# Shaping an antibody against a bacterial acylphosphatase

The target was a bacterial acylphosphatase, a small enzyme that hydrolyses acyl phosphates. The site lay across its β-strands and neighbouring loops, and the binder was an antibody Fv.

Target sequence: MCRLIAIVRGRVQGVGYRMFVLEHAQRLGLTGYVRNLPDGEVEVVAEGREEALQSLLTYLHRGPLGAIVREVETYWSEPTGAFDRFFIAR

Starting antibody: VH: QVQLQESGPGLVKPSQTLSLTCSFSGFSLSKTPVYIGWIRQPSGKGLEWLAHIRNTGGKYYNPSLKSRLTISKDTSKNQVSLKITSVTAADTAVYFCARILLSGAVIDSWGQGTLVTVSS VL: DIQMTQSTSSLSASVGDRVTITCRASQSIDDNLNWYQQKPGKAVKLLIYWADRLQSGVPSRFSGSGSGTDYTLTISSLQQEDFATYFCQQGVTNTITFGQGTKLEIK

Here is the predicted structure of the unmutated complex.
Amino acid sequence: MCRLIAIVRGRVQGVGYRMFVLEHAQRLGLTGYVRNLPDGEVEVVAEGREEALQSLLTYLHRGPLGAIVREVETYWSEPTGAFDRFFIAR
Amino acid sequence: QVQLQESGPGLVKPSQTLSLTCSFSGFSLSKTPVYIGWIRQPSGKGLEWLAHIRNTGGKYYNPSLKSRLTISKDTSKNQVSLKITSVTAADTAVYFCARILLSGAVIDSWGQGTLVTVSS
Amino acid sequence: DIQMTQSTSSLSASVGDRVTITCRASQSIDDNLNWYQQKPGKAVKLLIYWADRLQSGVPSRFSGSGSGTDYTLTISSLQQEDFATYFCQQGVTNTITFGQGTKLEIK
Repeated sequence: MCRLIAIVRGRVQGVGYRMFVLEHAQRLGLTGYVRNLPDGEVEVVAEGREEALQSLLTYLHRGPLGAIVREVETYWSEPTGAFDRFFIAR
Repeated sequence: QVQLQESGPGLVKPSQTLSLTCSFSGFSLSKTPVYIGWIRQPSGKGLEWLAHIRNTGGKYYNPSLKSRLTISKDTSKNQVSLKITSVTAADTAVYFCARILLSGAVIDSWGQGTLVTVSS
Repeated sequence: DIQMTQSTSSLSASVGDRVTITCRASQSIDDNLNWYQQKPGKAVKLLIYWADRLQSGVPSRFSGSGSGTDYTLTISSLQQEDFATYFCQQGVTNTITFGQGTKLEIK
């Protein structure tokens, strides 16, 4: 069990990126959230099995049609157990 | 265990530069996507945000004080510093170091604060 | 700048009371509203984040609500340790602003 925090830069807001992340994270059995940041970035916080998190990271680099992902900044840590599902945070 | 500790001069004369340092532990600025920032409180008054900085270089300043403020980091030492130039009695306050999360600017950890008095 | 207003600067209440503290933003902040507790001699403590999320370790008698410009902090049954000053704070921009604070005192 691991924790991933990803900060995604590029054309990633207003292009369905958060819904794309939600769908893949839920399918992978991950918990956490995805949220738009005021700088135009997207924050993804996810906890689960390392294999599932690596798979999510591949999707984060790709994004949905219409997104342009320039950079994915990643941070790995011990899980907190703070989440019971994966959701879009407002 | 996250801890933040402020270090400052206690007493500063008017027109001088106030320098503050925050030393933190229980996380690393290079391994945690957070801001470290400064908030002050004059005696009996409210909280005023001053500035914050992230490891990747994002810096944000209170617009009303921006010309007098400089925030900087030393990632290897887990330290963040604030300088305030040309201080007056209005800068007398307790100064807090804070950890600020990216989403919603949530301040999840505060230092105990350090009193700085500007007096001749 | 987004101004945060706590119109009540001081509030008196008794142990067991239900207490509501209000906070208004000068424009919509889209639930980017946090609540803090300050007591003399103690570190400032996060209570509620993102308008209605309870911070780990905070008693369930604390709750947050609201949307848009109007937000509230509620203590459902006031305890002796809850007498403190409460601040709201917006985080919707890269600048941070606080409400003026509401001091909760023993009646």

Numbering runs sequentially along each chain. The target offered hydrophobic side chains, including I5, I7, L37 and Y75, alongside charged ones such as R35, D39 and E43. All structures and outcomes here were computed, with each mutation's effect inferred from a predicted interface rather than measured. Each mutant was made from the best design so far, called the template.

## 1. Heavy-chain K31S

Heavy-chain K31, in CDR-H1, only grazed the target's Y75. Replacing it with serine was predicted to be harmless but no better, so the template stayed. Serine kept the same marginal contact, suggesting that lysine's length and charge contributed little.

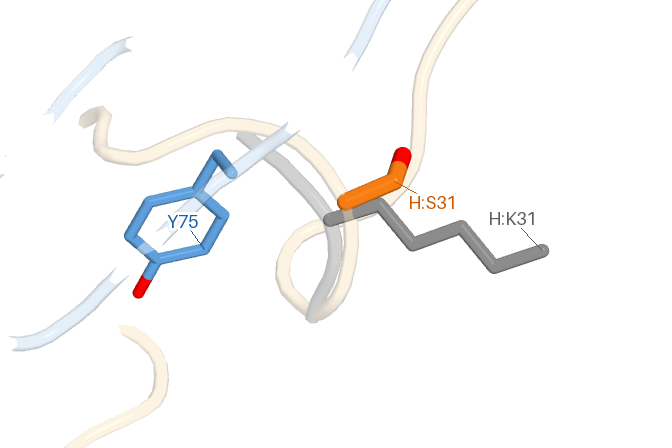
Heavy-chain K31S beside target Y75, with the old side chain gray, the new one orange and the target blue. Dashes in these pictures mark polar contacts in a single prediction; only those that persist from model to model count as bonds in the text.

## 2. Heavy-chain P33I

In the same loop, heavy-chain P33 rested against target I5, I7 and Y75. With isoleucine there, the modelled interface deteriorated sharply, and the antibody could not be placed reliably. Isoleucine is also hydrophobic, so proline's compact ring or its restraint on the backbone probably mattered.

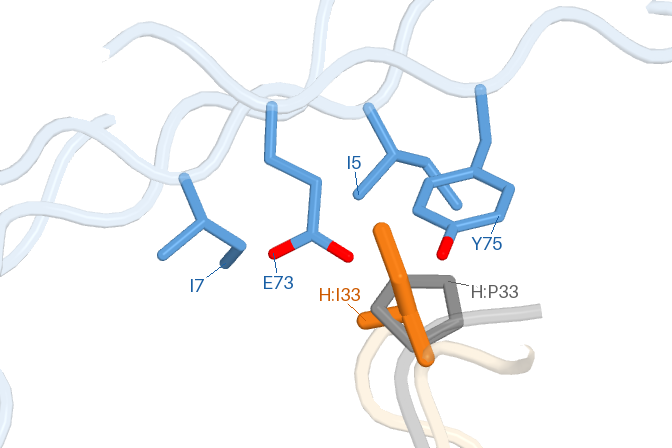
Heavy-chain P33I with target I5, I7, E73 and Y75.

## 3. Heavy-chain A105L + light-chain V92Y

Heavy-chain A105, in CDR-H3, had no consistent target contact, while light-chain V92, in CDR-L3, brushed target P38. The double mutant outperformed the template in silico, and both mutations were carried forward. Their contacts were essentially unchanged, leaving the gain unexplained, and neither can be credited alone.

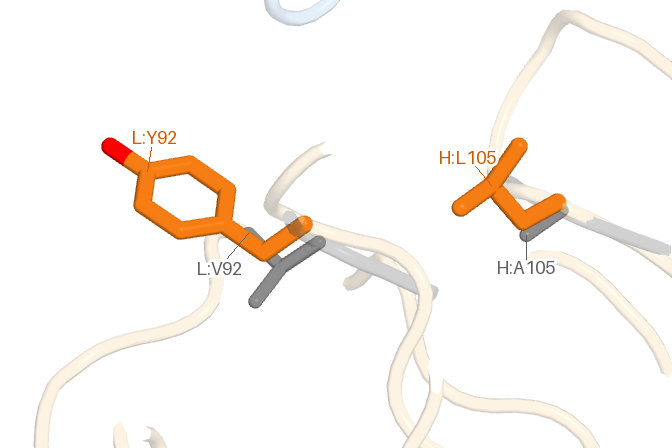
Heavy-chain A105L + light-chain V92Y, with no target residue near enough to draw.

## 4. Heavy-chain K31S

On the updated template, heavy-chain K31 still skimmed target Y75. Serine again made no appreciable difference in silico and was not kept. The faint contact persisted, as expected of a peripheral position.

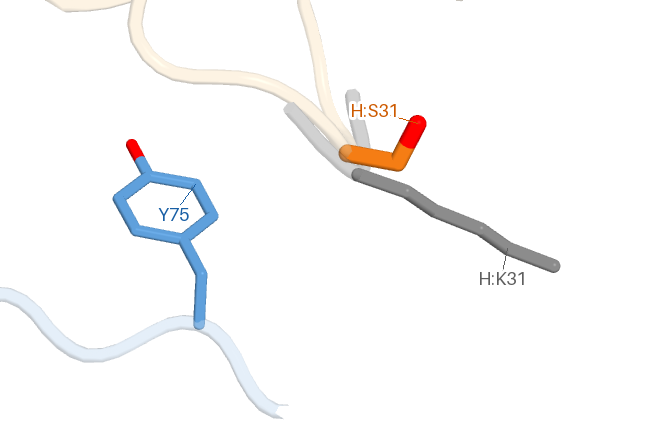
Heavy-chain K31S next to target Y75.

## 5. Light-chain W50E

Light-chain W50, in CDR-L2, lay against target Y33, R35 and A89. Glutamate was predicted to be harmful, although it formed salt bridges with target R35 and R90.

Other contacts shifted too. Heavy-chain S103 switched its hydrogen bond from target E43 to R35, heavy-chain Y35 gained one to target D39, and heavy-chain T56 met target E73. Light-chain N32 lost its hydrogen bond to target R35, and light-chain R53 left target F87. The new charge pairs apparently could not repay the loss of a broad aromatic surface and the arrangement around it.

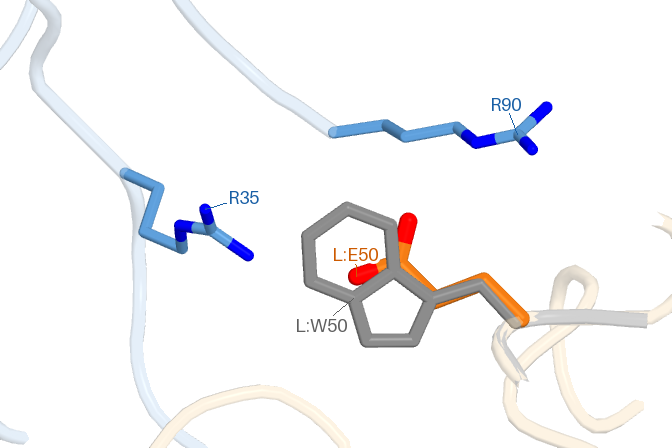
Light-chain W50E with target R35 and R90, the old binder overlaid on the new pose.

## 6. Light-chain N32E

Light-chain N32, in CDR-L1, hydrogen-bonded to target R35. The glutamate mutant underperformed badly in silico, with no dependable binding geometry. An acid beside arginine looks attractive, but the longer side chain may not have fitted where the neutral amide did.

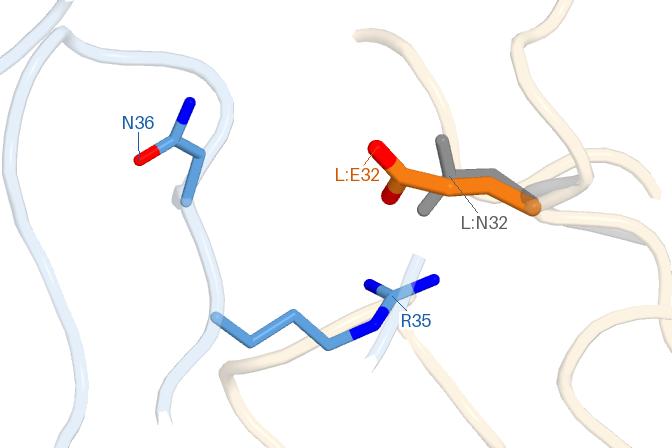
Light-chain N32E overlaid on the template's pose, near target R35 and N36.

## 7. Heavy-chain P33V + light-chain W50V

Heavy-chain P33 contacted target I5 and Y75, and light-chain W50 covered target Y33, R35 and A89. Valine at both positions was predicted to be very harmful, leaving the antibody's placement uncertain. Either lost ring could have been responsible, or both.

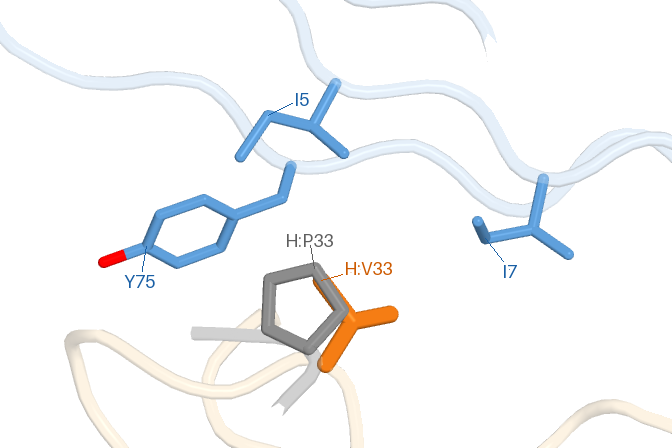
Heavy-chain P33V, one of the paired mutations, with target I5, I7 and Y75.

## 8. Heavy-chain Y35L

Heavy-chain Y35, in CDR-H1, made no lasting contact with the target. With leucine, the modelled interface improved, and this mutant became the template. Leucine found no steady partner either, but heavy-chain N55 gained a hydrogen bond to target Y75. The benefit may have been indirect, with a smaller side chain letting neighbouring loops settle differently.

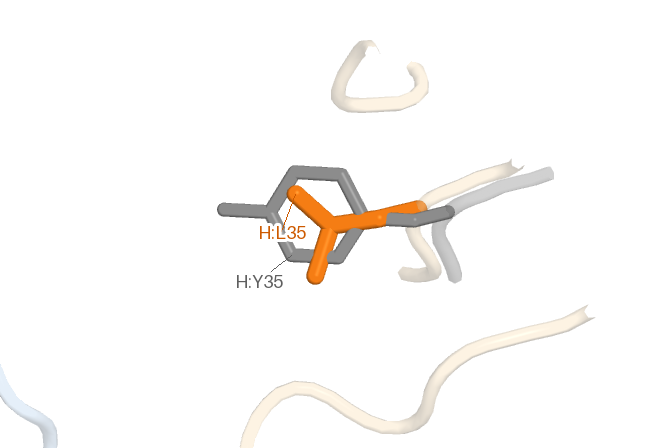
Heavy-chain Y35L, with no target residue within drawing range.

## 9. Light-chain W50E

Light-chain W50 still sat on target Y33, R35 and A89 when glutamate was tried in the new template. The modelled interface deteriorated severely, and this time no credible pose emerged. That strengthened the inference that charge could not substitute for tryptophan's packing.

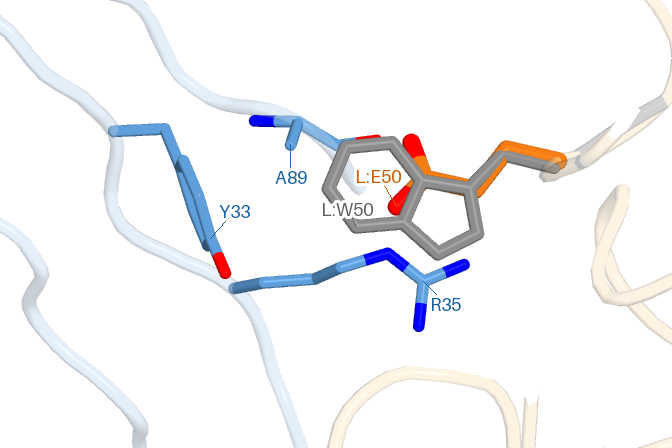
Light-chain W50E superimposed on the template's pose, with target Y33, R35 and A89.

## 10. Heavy-chain G104D

Heavy-chain G104, in CDR-H3, just reached target R35. Aspartate was predicted to be strongly harmful, and the complex became poorly defined. Glycine takes little room and allows unusual backbone angles, either of which may have mattered more than a possible salt bridge.

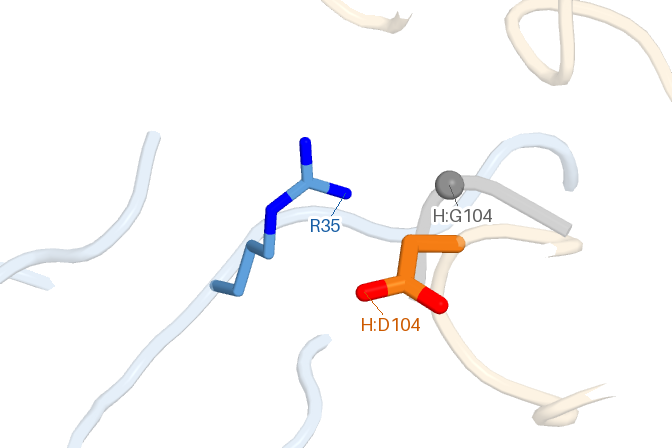
Heavy-chain G104D placed on the template's pose, beside target R35.

## 11. Light-chain N94Y

Light-chain N94, in CDR-L3, hydrogen-bonded to target D39. The tyrosine mutant outperformed the template by a wide margin in silico and replaced it. The ring now lay against target P38 and D39. Meanwhile, heavy-chain R54 lost its salt bridge to target E41, and heavy-chain Y60 its hydrogen bond to target D39. Aromatic rings pair well with proline, and covering this loop plausibly outweighed polar contacts that must compete with water.

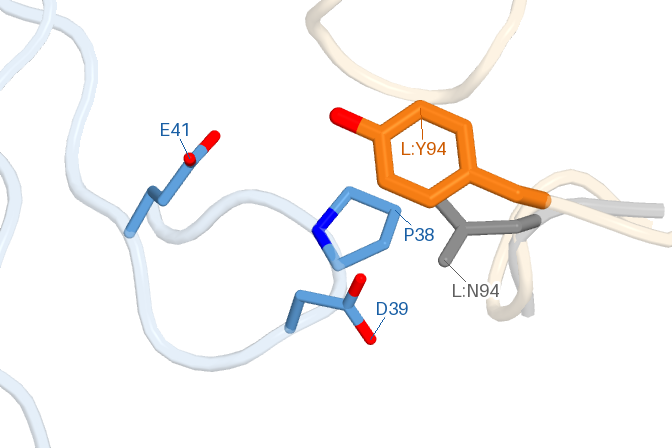
Light-chain N94Y with target P38, D39 and E41.

## 12. Light-chain D30N

Light-chain D30, in CDR-L1, had only glancing contact with target R35 and R90. Asparagine caused a steep deterioration of the modelled interface, with no trustworthy pose. Because it keeps roughly the same shape but removes the charge, longer-range attraction to those arginines may have been important.

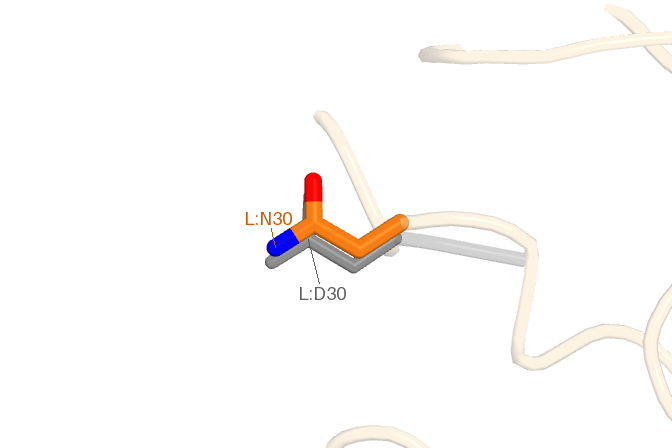
Light-chain D30N overlaid on the template's pose, with no target residue close enough to show.

## 13. Light-chain R53G + Y94W

Light-chain R53, in CDR-L2, leaned on target F87, and light-chain Y94 on target P38 and D39. Together the mutations were predicted to be very harmful, and the pose was unresolved. Glycine removed a packing side chain and tryptophan might have crowded the target loop, but their effects cannot be separated.

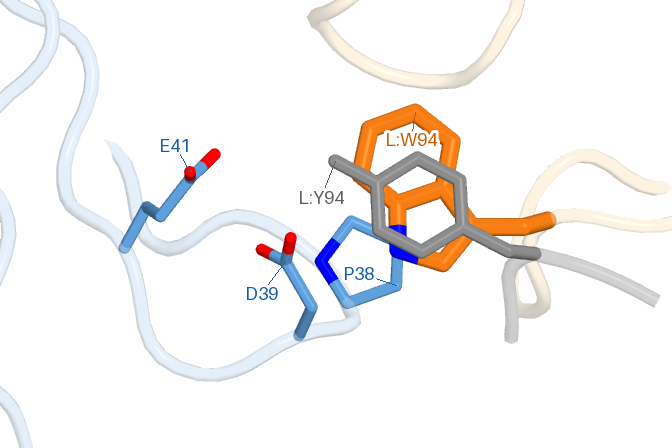
Light-chain Y94W, one of the paired mutations, with target P38, D39 and E41.

## 14. Heavy-chain T32G

Heavy-chain T32, in CDR-H1, lightly touched target Y75. The glycine mutant underperformed in silico. That touch remained, and heavy-chain P33 even gained contact with target I7, so the contacts do not explain the decline. A looser loop is one possibility.

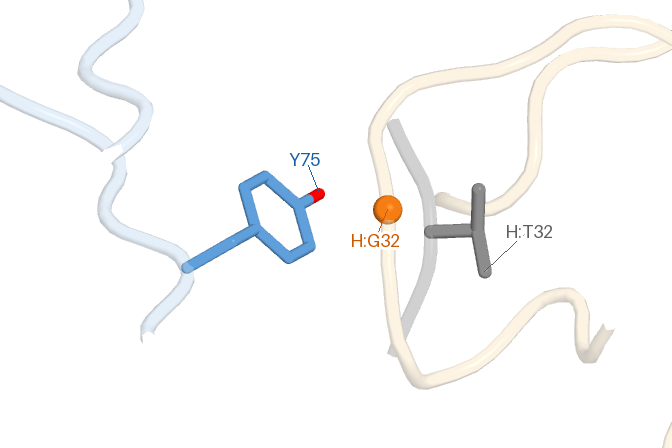
Heavy-chain T32G beside target Y75.

## 15. Heavy-chain P33S

Heavy-chain P33 was still nestled against target I5 and Y75. Serine was predicted to be highly harmful, yielding no convincing complex. A small polar residue thus fared like the larger hydrophobic isoleucine, pointing again to proline's shape and rigidity.

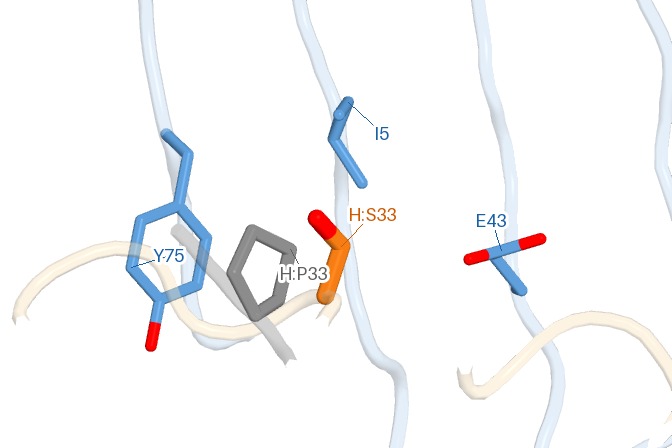
Heavy-chain P33S set on the template's pose, with target I5, E43 and Y75.

## 16. Light-chain W50Y

Tyrosine replaced light-chain W50, whose rings spanned target Y33, R35 and A89. This mutant greatly underperformed in silico, and its orientation on the target was uncertain. Aromatic character alone seemed insufficient, with the site probably favoring tryptophan's larger face.

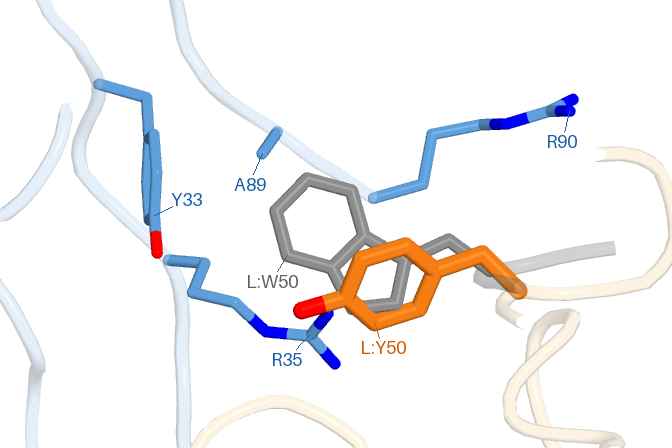
Light-chain W50Y with target Y33, R35, A89 and R90.

## 17. Heavy-chain N55L

Heavy-chain N55, in CDR-H2, hydrogen-bonded to target Y75. With leucine, the modelled interface deteriorated drastically and no reliable pose remained. Leucine is similar in size but its side chain cannot hydrogen-bond, suggesting that the amide mattered.

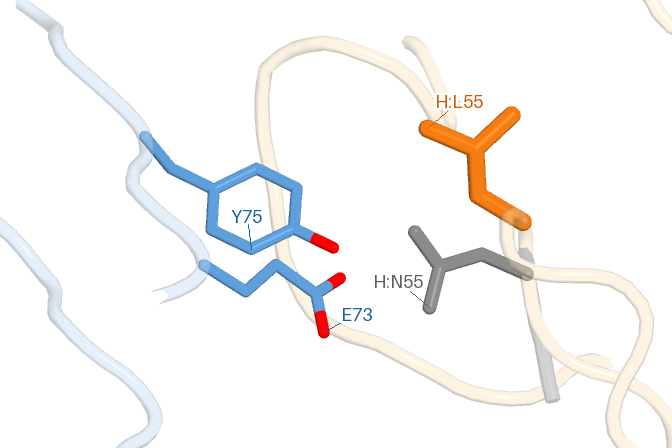
Heavy-chain N55L near target E73 and Y75.

## 18. Heavy-chain N55R + L105Y

Heavy-chain N55 bonded to target Y75, and heavy-chain L105 had by now settled against target P38. The pair of mutations was predicted to be severely harmful, leaving no well-supported placement. Both added bulk, and arginine may have disrupted the hydrogen bond, but neither was tested alone.

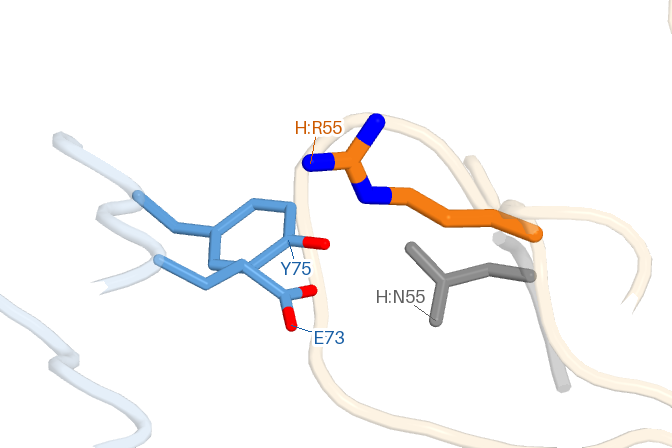
Heavy-chain N55R from the double mutant, overlaid on the template's pose near target E73 and Y75.

## What this target wants from a binder

The best design was mutant 11, carrying heavy-chain Y35L + A105L and light-chain V92Y + N94Y. It far outperformed the starting antibody in silico, and its interface was predicted with confidence.

Final antibody: VH: QVQLQESGPGLVKPSQTLSLTCSFSGFSLSKTPVLIGWIRQPSGKGLEWLAHIRNTGGKYYNPSLKSRLTISKDTSKNQVSLKITSVTAADTAVYFCARILLSGLVIDSWGQGTLVTVSS VL: DIQMTQSTSSLSASVGDRVTITCRASQSIDDNLNWYQQKPGKAVKLLIYWADRLQSGVPSRFSGSGSGTDYTLTISSLQQEDFATYFCQQGYTYTITFGQGTKLEIK

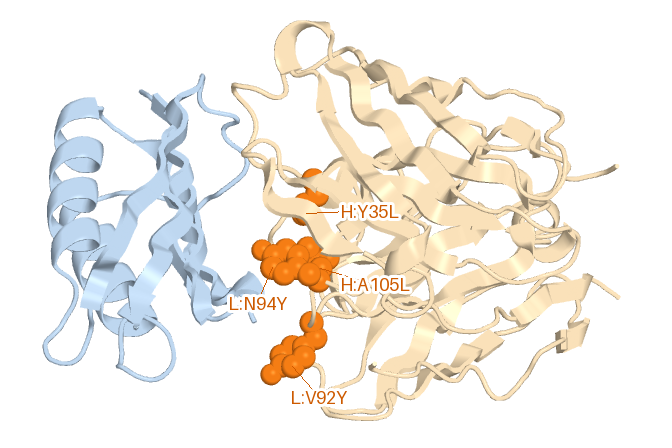
The final complex, with the target pale blue, the antibody pale orange and side chains changed from the start shown as orange spheres.

The predictions favored closely fitted packing: proline at heavy-chain 33 against target I5 and Y75, tryptophan at light-chain 50 across target Y33, R35 and A89, and tyrosine at light-chain 94 over target P38 and D39. Heavy-chain L102 added contact with target I7 and L37, heavy-chain L105 with target P38, and light-chain R53 with target F87, though their individual contributions were not isolated. Leucine was preferred to tyrosine at heavy-chain 35, probably indirectly.

Among polar residues, the predictions favored asparagines at heavy-chain 55 and light-chain 32, hydrogen-bonding to target Y75 and R35 respectively, and aspartate at light-chain 30. The final model also paired heavy-chain S103 with target E43 and heavy-chain R54 with target E73, although that arginine remained near the like-charged target R9.

The predictions argued against adding acids at light-chain 32 or 50 or heavy-chain 104 merely because target R35 was nearby. They also disfavored shrinking light-chain W50, replacing heavy-chain P33 or putting glycine at heavy-chain 32. On this surface, a complementary charge appeared to be no substitute for a side chain that fitted.